Q: The target is a DUF4351 domain-containing protein from Halanaerobium saccharolyticum, possibly just one domain of it.

Target sequence: MREEGKLAGKKEGIREGFLDGRKEGKKEELIETIVRLTTKKLEINSLSPKLEEKLDNTELRTLKIIRDNLLTIESLEDLEEYLN

Starting minibinder: MTEEEIKARKEWYKILKERLEEIVKELKKDPGIDLKKVAKELIEFAGEEFKRVAGNLDLADYFADDVMTAAAEVQISEGLLSVKWFKAIKEAL

Here is the predicted structure of the unmutated complex.
Amino acid sequence: MREEGKLAGKKEGIREGFLDGRKEGKKEELIETIVRLTTKKLEINSLSPKLEEKLDNTELRTLKIIRDNLLTIESLEDLEEYLN
Amino acid sequence: MTEEEIKARKEWYKILKERLEEIVKELKKDPGIDLKKVAKELIEFAGEEFKRVAGNLDLADYFADDVMTAAAEVQISEGLLSVKWFKAIKEAL
């Protein structure tokens, strides 16, 4: 339920930052989406802090590629191959 | 993002998810359906609704991303893991 995060999830950095904040907001939203949908698909509770840190350091272009290939991710190892 | 933009984007996303859920039901019933045609119709519908709900707001750069996110969410939730459908949507964008 990604949409519940929009209303209650005033995520850090989505307020008031127009140009740079919008790009950073998109990155953080996409990371949250990848975490939520991957954990749901793999039937696990969460990703490790190390894996989330890797996601945080991943550029927006790569995050979009991961989202577009979520259906082929069958393990955490599959996800990690995008992140190096 | 302003409160008005958040509300409009949330409303459009809900509309988009509902249409995607309907399409997934049709895909399950008719495996021979023309996915490229259905994807083009989805994007046309999504664009018309976006124009109605958010056309006067600076949200156009969210359109494609929200479509792909909603498509992934609906497929994972409904258990339809069709890479071909997902690809058809992306190509229609």

Where do they meet?

A: On a helical target surface, where basic R22, K26, R36, K40, K41 and R67 lie alongside acidic E29 and D68 and hydrophobic L37 and L71. The binder presents mainly its third helix, with help from the first and fourth and nearby loops. All structures and outcomes here come from computation, not measurement.

Q: How does V83T change affinity for the target?

A: It probably leaves it unchanged, and the starting design stays. Valine in the binder's fourth helix only grazes target L71 and T72, and threonine grazes just T72. Such a peripheral position seems to tolerate a hydroxyl.

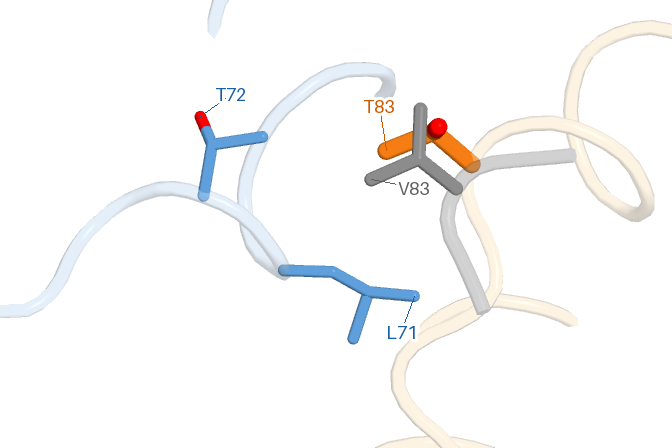
V83T near target L71 and T72, with the old side chain gray, the new one orange and target residues blue. Throughout, dashed lines are the polar contacts of just the one model drawn; the discussion ignores those that don't recur across predictions.

Q: Would S77D make a stronger or weaker binder?

A: Neither, by prediction, so it is not kept. On the third helix, serine's hydrogen bond to target K40 becomes a salt bridge. One polar link replaces another, apparently an even trade.

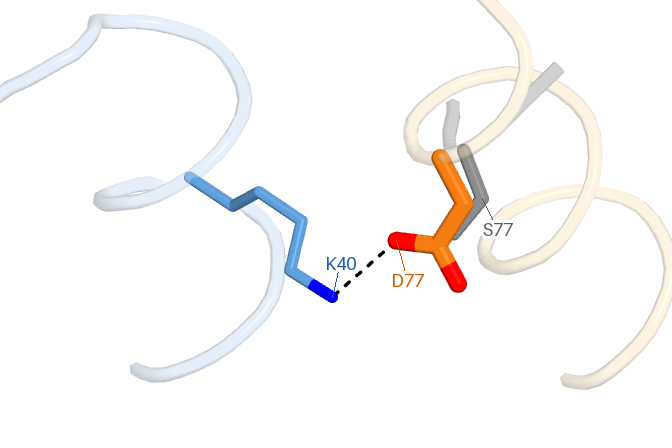
S77D with target K40.

Q: Following E5W, how does the binder compare with the best design so far?

A: It is predicted to bind worse. Glutamate in the first helix forms a salt bridge with target R22, whereas tryptophan finds no lasting contact. Binder D58 and D61 also lose bridges to target R22 and K26, respectively. Although binder D65 gains one to K26, the charge network seems weakened.

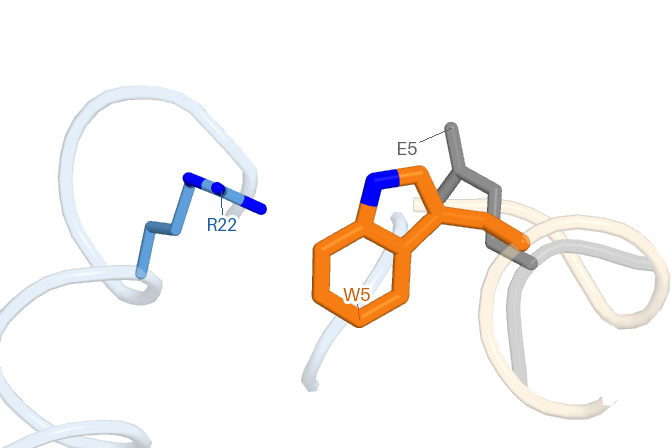
E5W with target R22.

Q: What does D66A do to affinity?

A: It probably lowers it sharply. Neither residue at this third-helix position holds a steady target contact, yet the binder shifts, and its D58 and D61 lose their bridges to target R22. Aspartate may help through overall charge or the binder's own structure, but direct contacts do not explain its role.

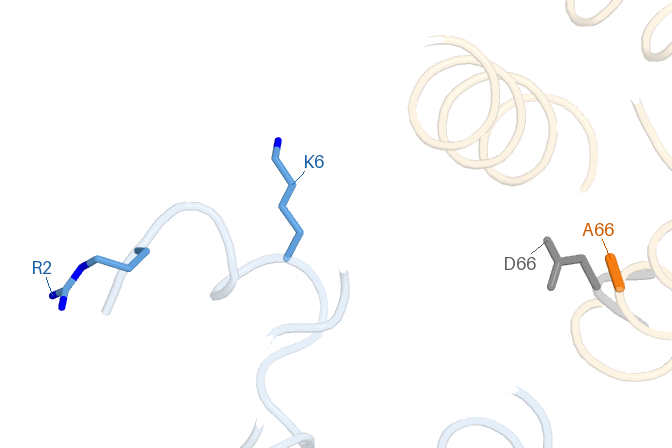
D66A with target R2 and K6.

Q: Would I76M give a stronger or weaker binder?

A: Weaker, in the prediction. Isoleucine on the third helix rests against target L37, K40 and K41. Methionine loses K40, the binder moves, and its S77 stops hydrogen bonding to that lysine. The compact, branched side chain may hold this patch together better than a flexible one.

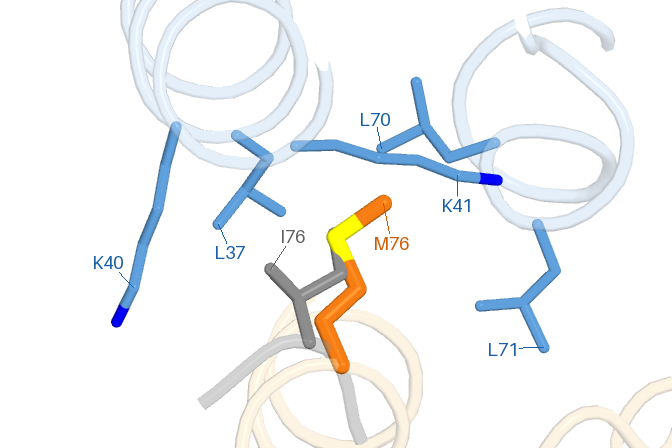
I76M among target L37, K40, K41, L70 and L71.

Q: How does D58L+E73R compare with the best design so far?

A: It is predicted to bind far worse, with no reliable placement on the target. Loop residue D58 had a salt bridge and a backbone hydrogen bond to target R22, while third-helix E73 paired with target R36 and touched L37. Removing two acids and adding a positive charge plausibly suits this basic surface poorly, though neither mutation can be blamed alone.

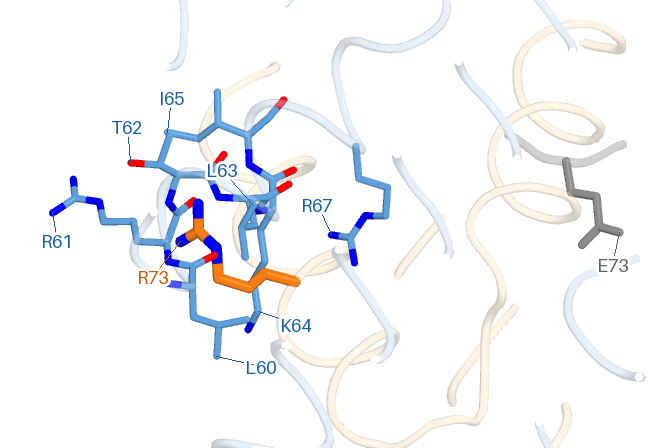
E73R, with the mutant laid onto the earlier design's pose, near target L60 through I65 and R67.

Q: How does D58Y+I76M affect affinity?

A: It probably lowers it. Tyrosine keeps the backbone hydrogen bond to target R22 but cannot form the salt bridge. Methionine reaches target L70 and L71, yet again loses K40, as does binder S77. Since I76M is unfavorable by itself, the cost of D58Y is unclear.

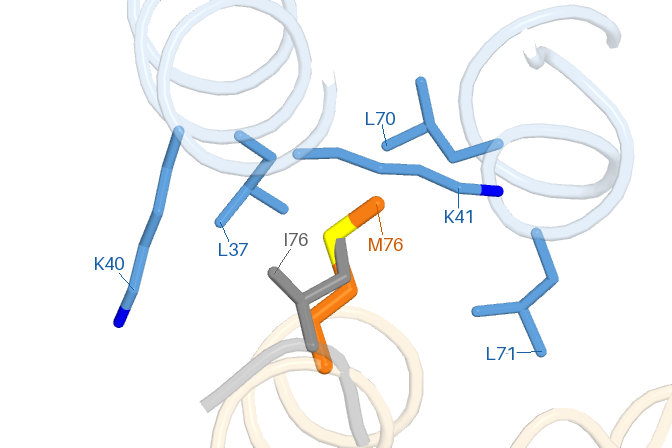
I76M in the double mutant, among target L37, K40, K41, L70 and L71.

Q: With D65Y+V83P, is the binder stronger or weaker?

A: Much weaker, as modelled. Third-helix D65 gives up salt bridges to target K64 and R67, and tyrosine instead lies against target L30 and hydrogen bonds to its backbone in a shifted pose. Proline makes no stable contact and may distort the fourth helix. Either mutation could be responsible.

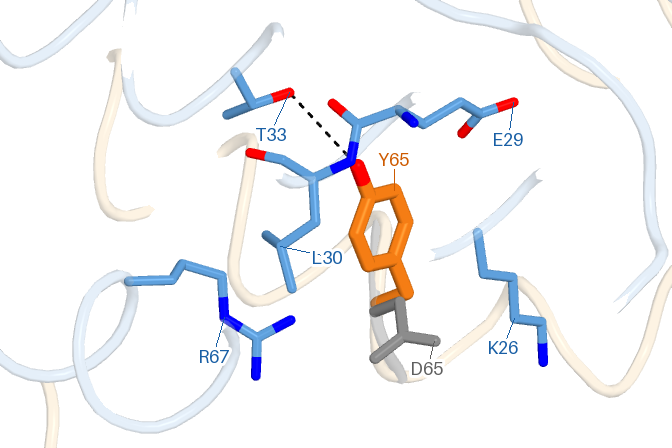
D65Y, with the old binder laid onto the new pose, near target K26, E29, L30, T33 and R67.

Q: Following L81E, how does binding compare?

A: It is predicted to improve, making this the best design so far. The loop leucine leans on target K41, while glutamate has no persistent partner, and binder I76 picks up target L70. An acid may suit the positive surroundings, but the contacts offer no clear explanation.

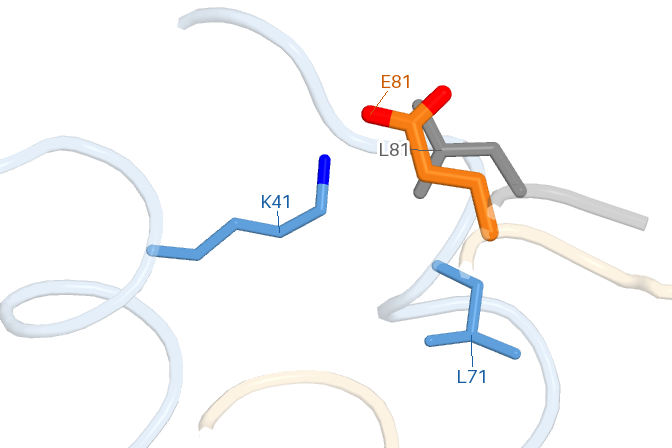
L81E near target K41 and L71.

Q: On that design, how does Y62N change affinity?

A: It probably lowers it. This third-helix tyrosine lies against target K26 and hydrogen bonds to the backbone of target G21. Asparagine does neither, the pose moves, and binder D61 loses its bridge to K26. The ring likely supports the lysine's long hydrocarbon stem.

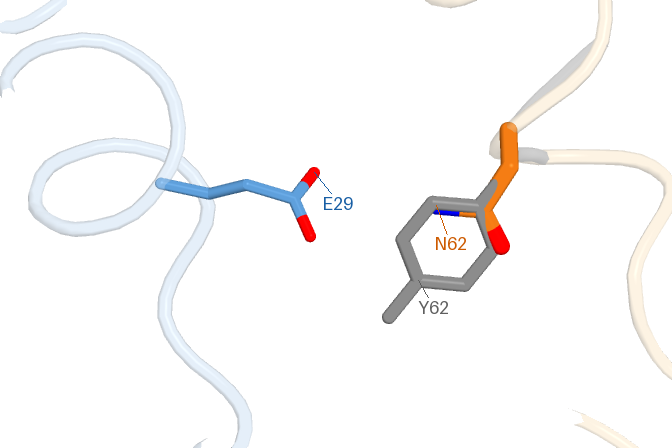
Y62N near target E29, with the old binder laid onto the new pose.

Q: Would T2Y make the binder stronger or weaker?

A: Stronger, by prediction, and it joins L81E in the best design so far. Threonine in the N-terminal loop only brushes target D20, and tyrosine settles on no partner. The pose shifts, but the contacts leave the gain unexplained.

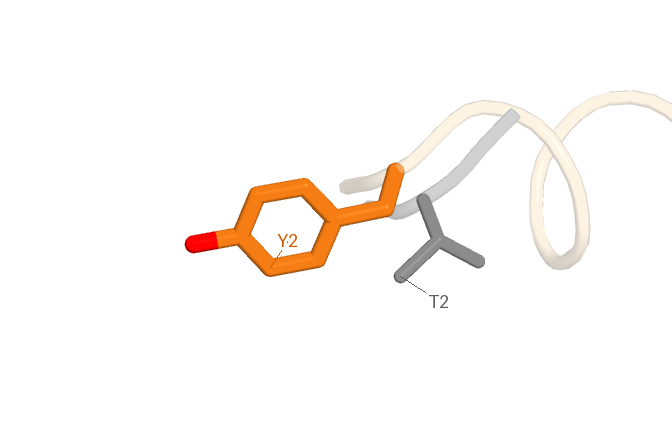
T2Y, with no target residue close enough to be drawn.

Q: How does A72L+V83T compare with the best design so far?

A: It is predicted to bind better, and both mutations are carried forward. Alanine on the third helix hardly reaches target L37, whereas leucine nestles against target R67 and L71. The pose adjusts, and binder K90 regains packing on target D68. T83 remains peripheral, and V83T alone was neutral earlier, so leucine filling spare room is the likelier cause.

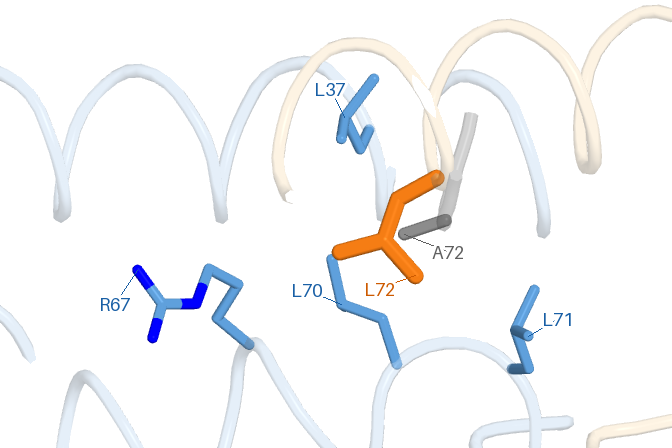
A72L among target L37, R67, L70 and L71.

Q: What does Y2R do to affinity?

A: It probably leaves it about the same, so tyrosine stays. In the current design the ring just skims target F18. Arginine makes no lasting contact, and the accompanying shift in pose seems to cost little.

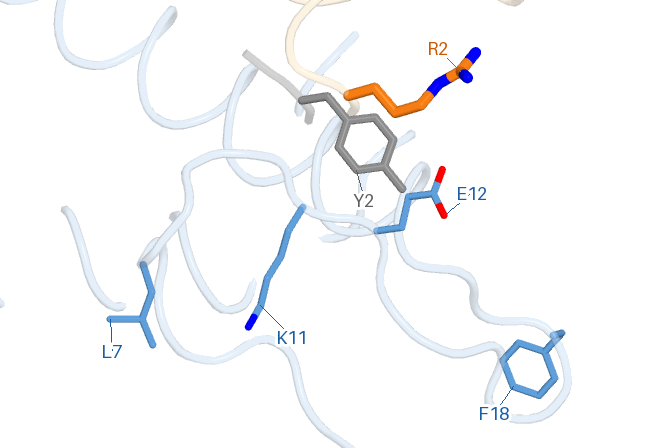
Y2R near target L7, K11, E12 and F18.

Q: Would Y2S be stronger or weaker?

A: Neither; predicted binding is comparable, and tyrosine again stays. Serine also gives up the faint touch on target F18. With such different side chains tolerated, the earlier gain is hard to attribute to an aromatic contact.

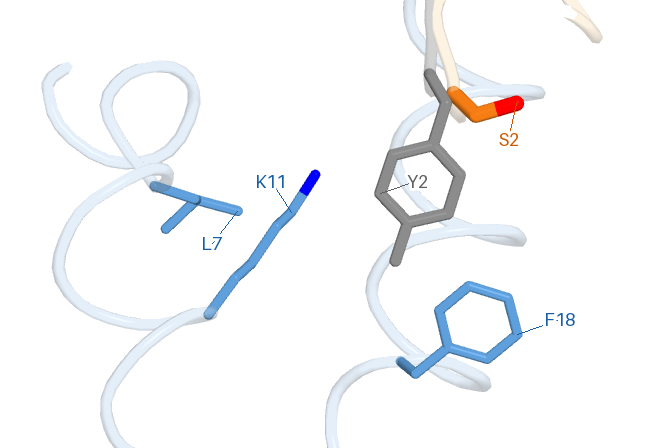
Y2S near target L7, K11 and F18.

Q: Following E73W+F86Q, how does the binder compare?

A: It is predicted to bind far worse. Tryptophan spreads over target R36, L37 and K40 but forfeits the R36 salt bridge. On the fourth helix, glutamine keeps phenylalanine's contact with target L71 and loses D68. The binder shifts, and its Y62 and S77 release target R22 and K40. The added packing apparently cannot compensate, though the two mutations' shares are unknown.

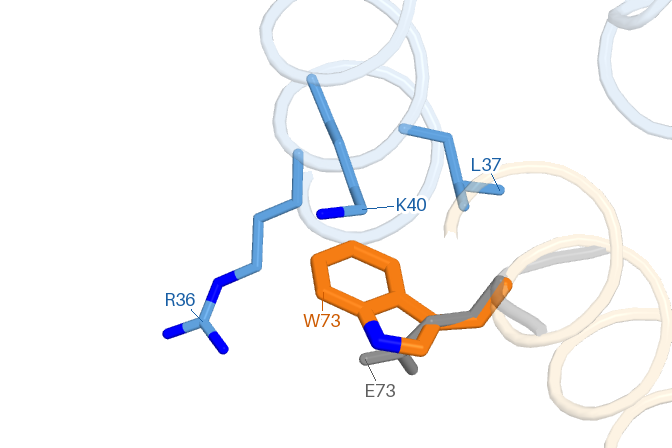
E73W with target R36, L37 and K40.

Q: How does L72W change affinity?

A: It probably lowers it greatly. Tryptophan keeps leucine's contacts with target R67 and L71, adds L70 and hydrogen bonds to the R67 backbone. However, binder Q75 and F86 both lose L71, and binder Y62 loses its hydrogen bond to target R22. The ring seems too bulky, displacing its neighbors from their contacts.

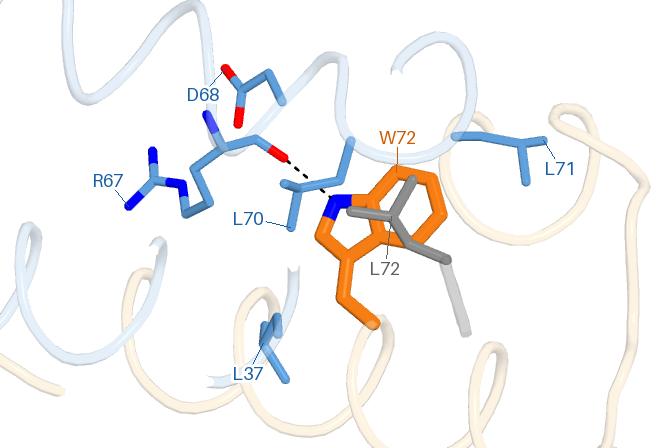
L72W among target L37, R67, D68, L70 and L71.

Q: Would Y62D+S82I give a stronger or weaker binder?

A: Much weaker, as computed. Tyrosine here rests on target R22 and K26 and hydrogen bonds to R22. Aspartate bridges to K26 but sits near the like charge of target E29, and the pose shifts. Loop position 82 only grazes target L71 with either side chain. Given the Y62N result, losing the ring is a likely contributor, though S82I is not tested separately.

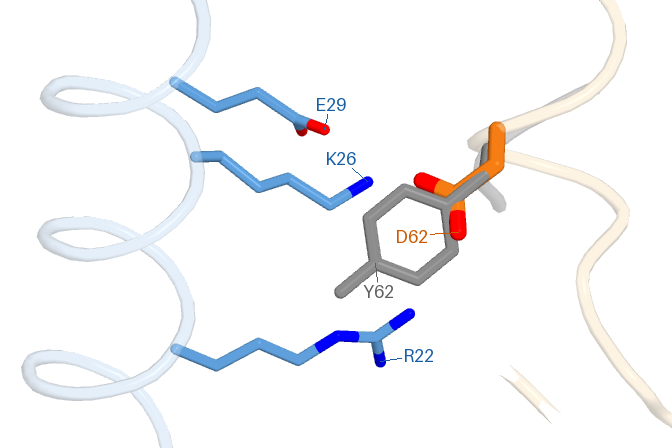
Y62D with target R22, K26 and E29.

Q: How does I76D compare with the best design so far?

A: It is predicted to bind worse. Isoleucine now lies against target K40 and K41. Aspartate touches target L37 and bridges to K40, but loses K41, and binder S77 loses its hydrogen bond to K40. As with methionine, replacing isoleucine seems to unsettle this patch, even with a complementary charge.

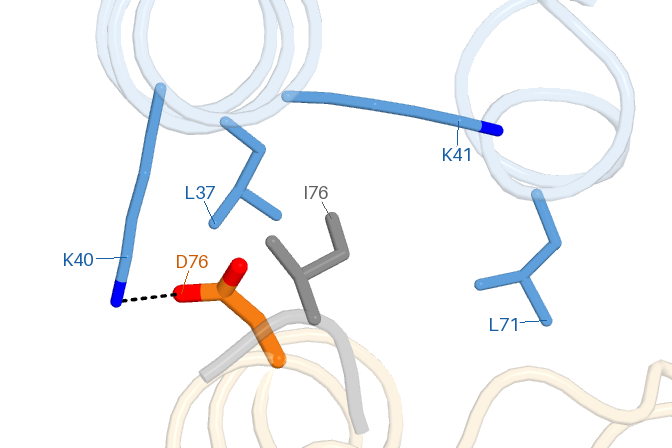
I76D among target L37, K40, K41 and L71.

Q: Which design is best overall?

A: The one carrying T2Y+A72L+L81E+V83T. It is predicted to bind far better than the start, with a confidently modelled interface.

Its sequence: MYEEEIKARKEWYKILKERLEEIVKELKKDPGIDLKKVAKELIEFAGEEFKRVAGNLDLADYFADDVMTAALEVQISEGLESTKWFKAIKEAL

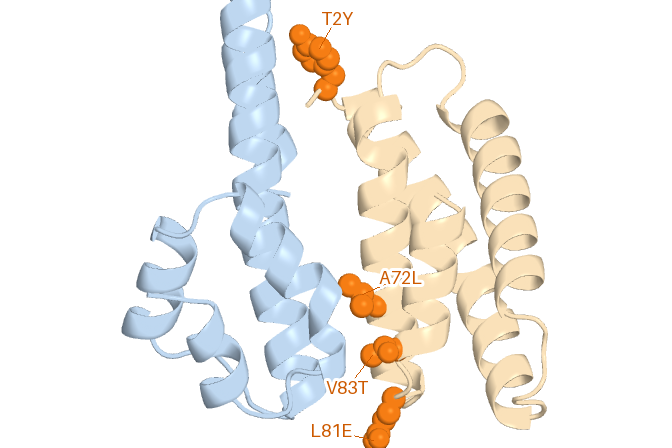
The final complex, with the target pale blue, the binder pale orange and side chains that differ from the start as orange spheres.

Q: What does this target want from a binder?

A: The predictions favor acids facing its basic residues: binder E5, D58 and D61 around target R22 and K26, binder D65 at target R67, and binder E73 at target R36. Only E5 is changed alone, so the evidence for the others is less direct. Binder R9 and K90 supply positive partners for target E29 and D68. Acids are also favored at binder positions 66 and 81, without steady contacts to explain why.

Among these charges, the predictions favor well-fitted packing: binder Y62 against target R22 and K26, a medium-sized hydrophobic residue such as leucine at 72 against target R67 and L71, and branched I76 against target K40 and K41. Binder M68, Q75 and F86 complete the packing around target R67 and L71. Position 77 accepts serine or aspartate as a partner for target K40, while 2 and 83 allow some variety.

They disfavor trading salt bridges for bulk, overfilling position 72, and replacing Y62 or I76 with a small polar residue, even one that gains a salt bridge.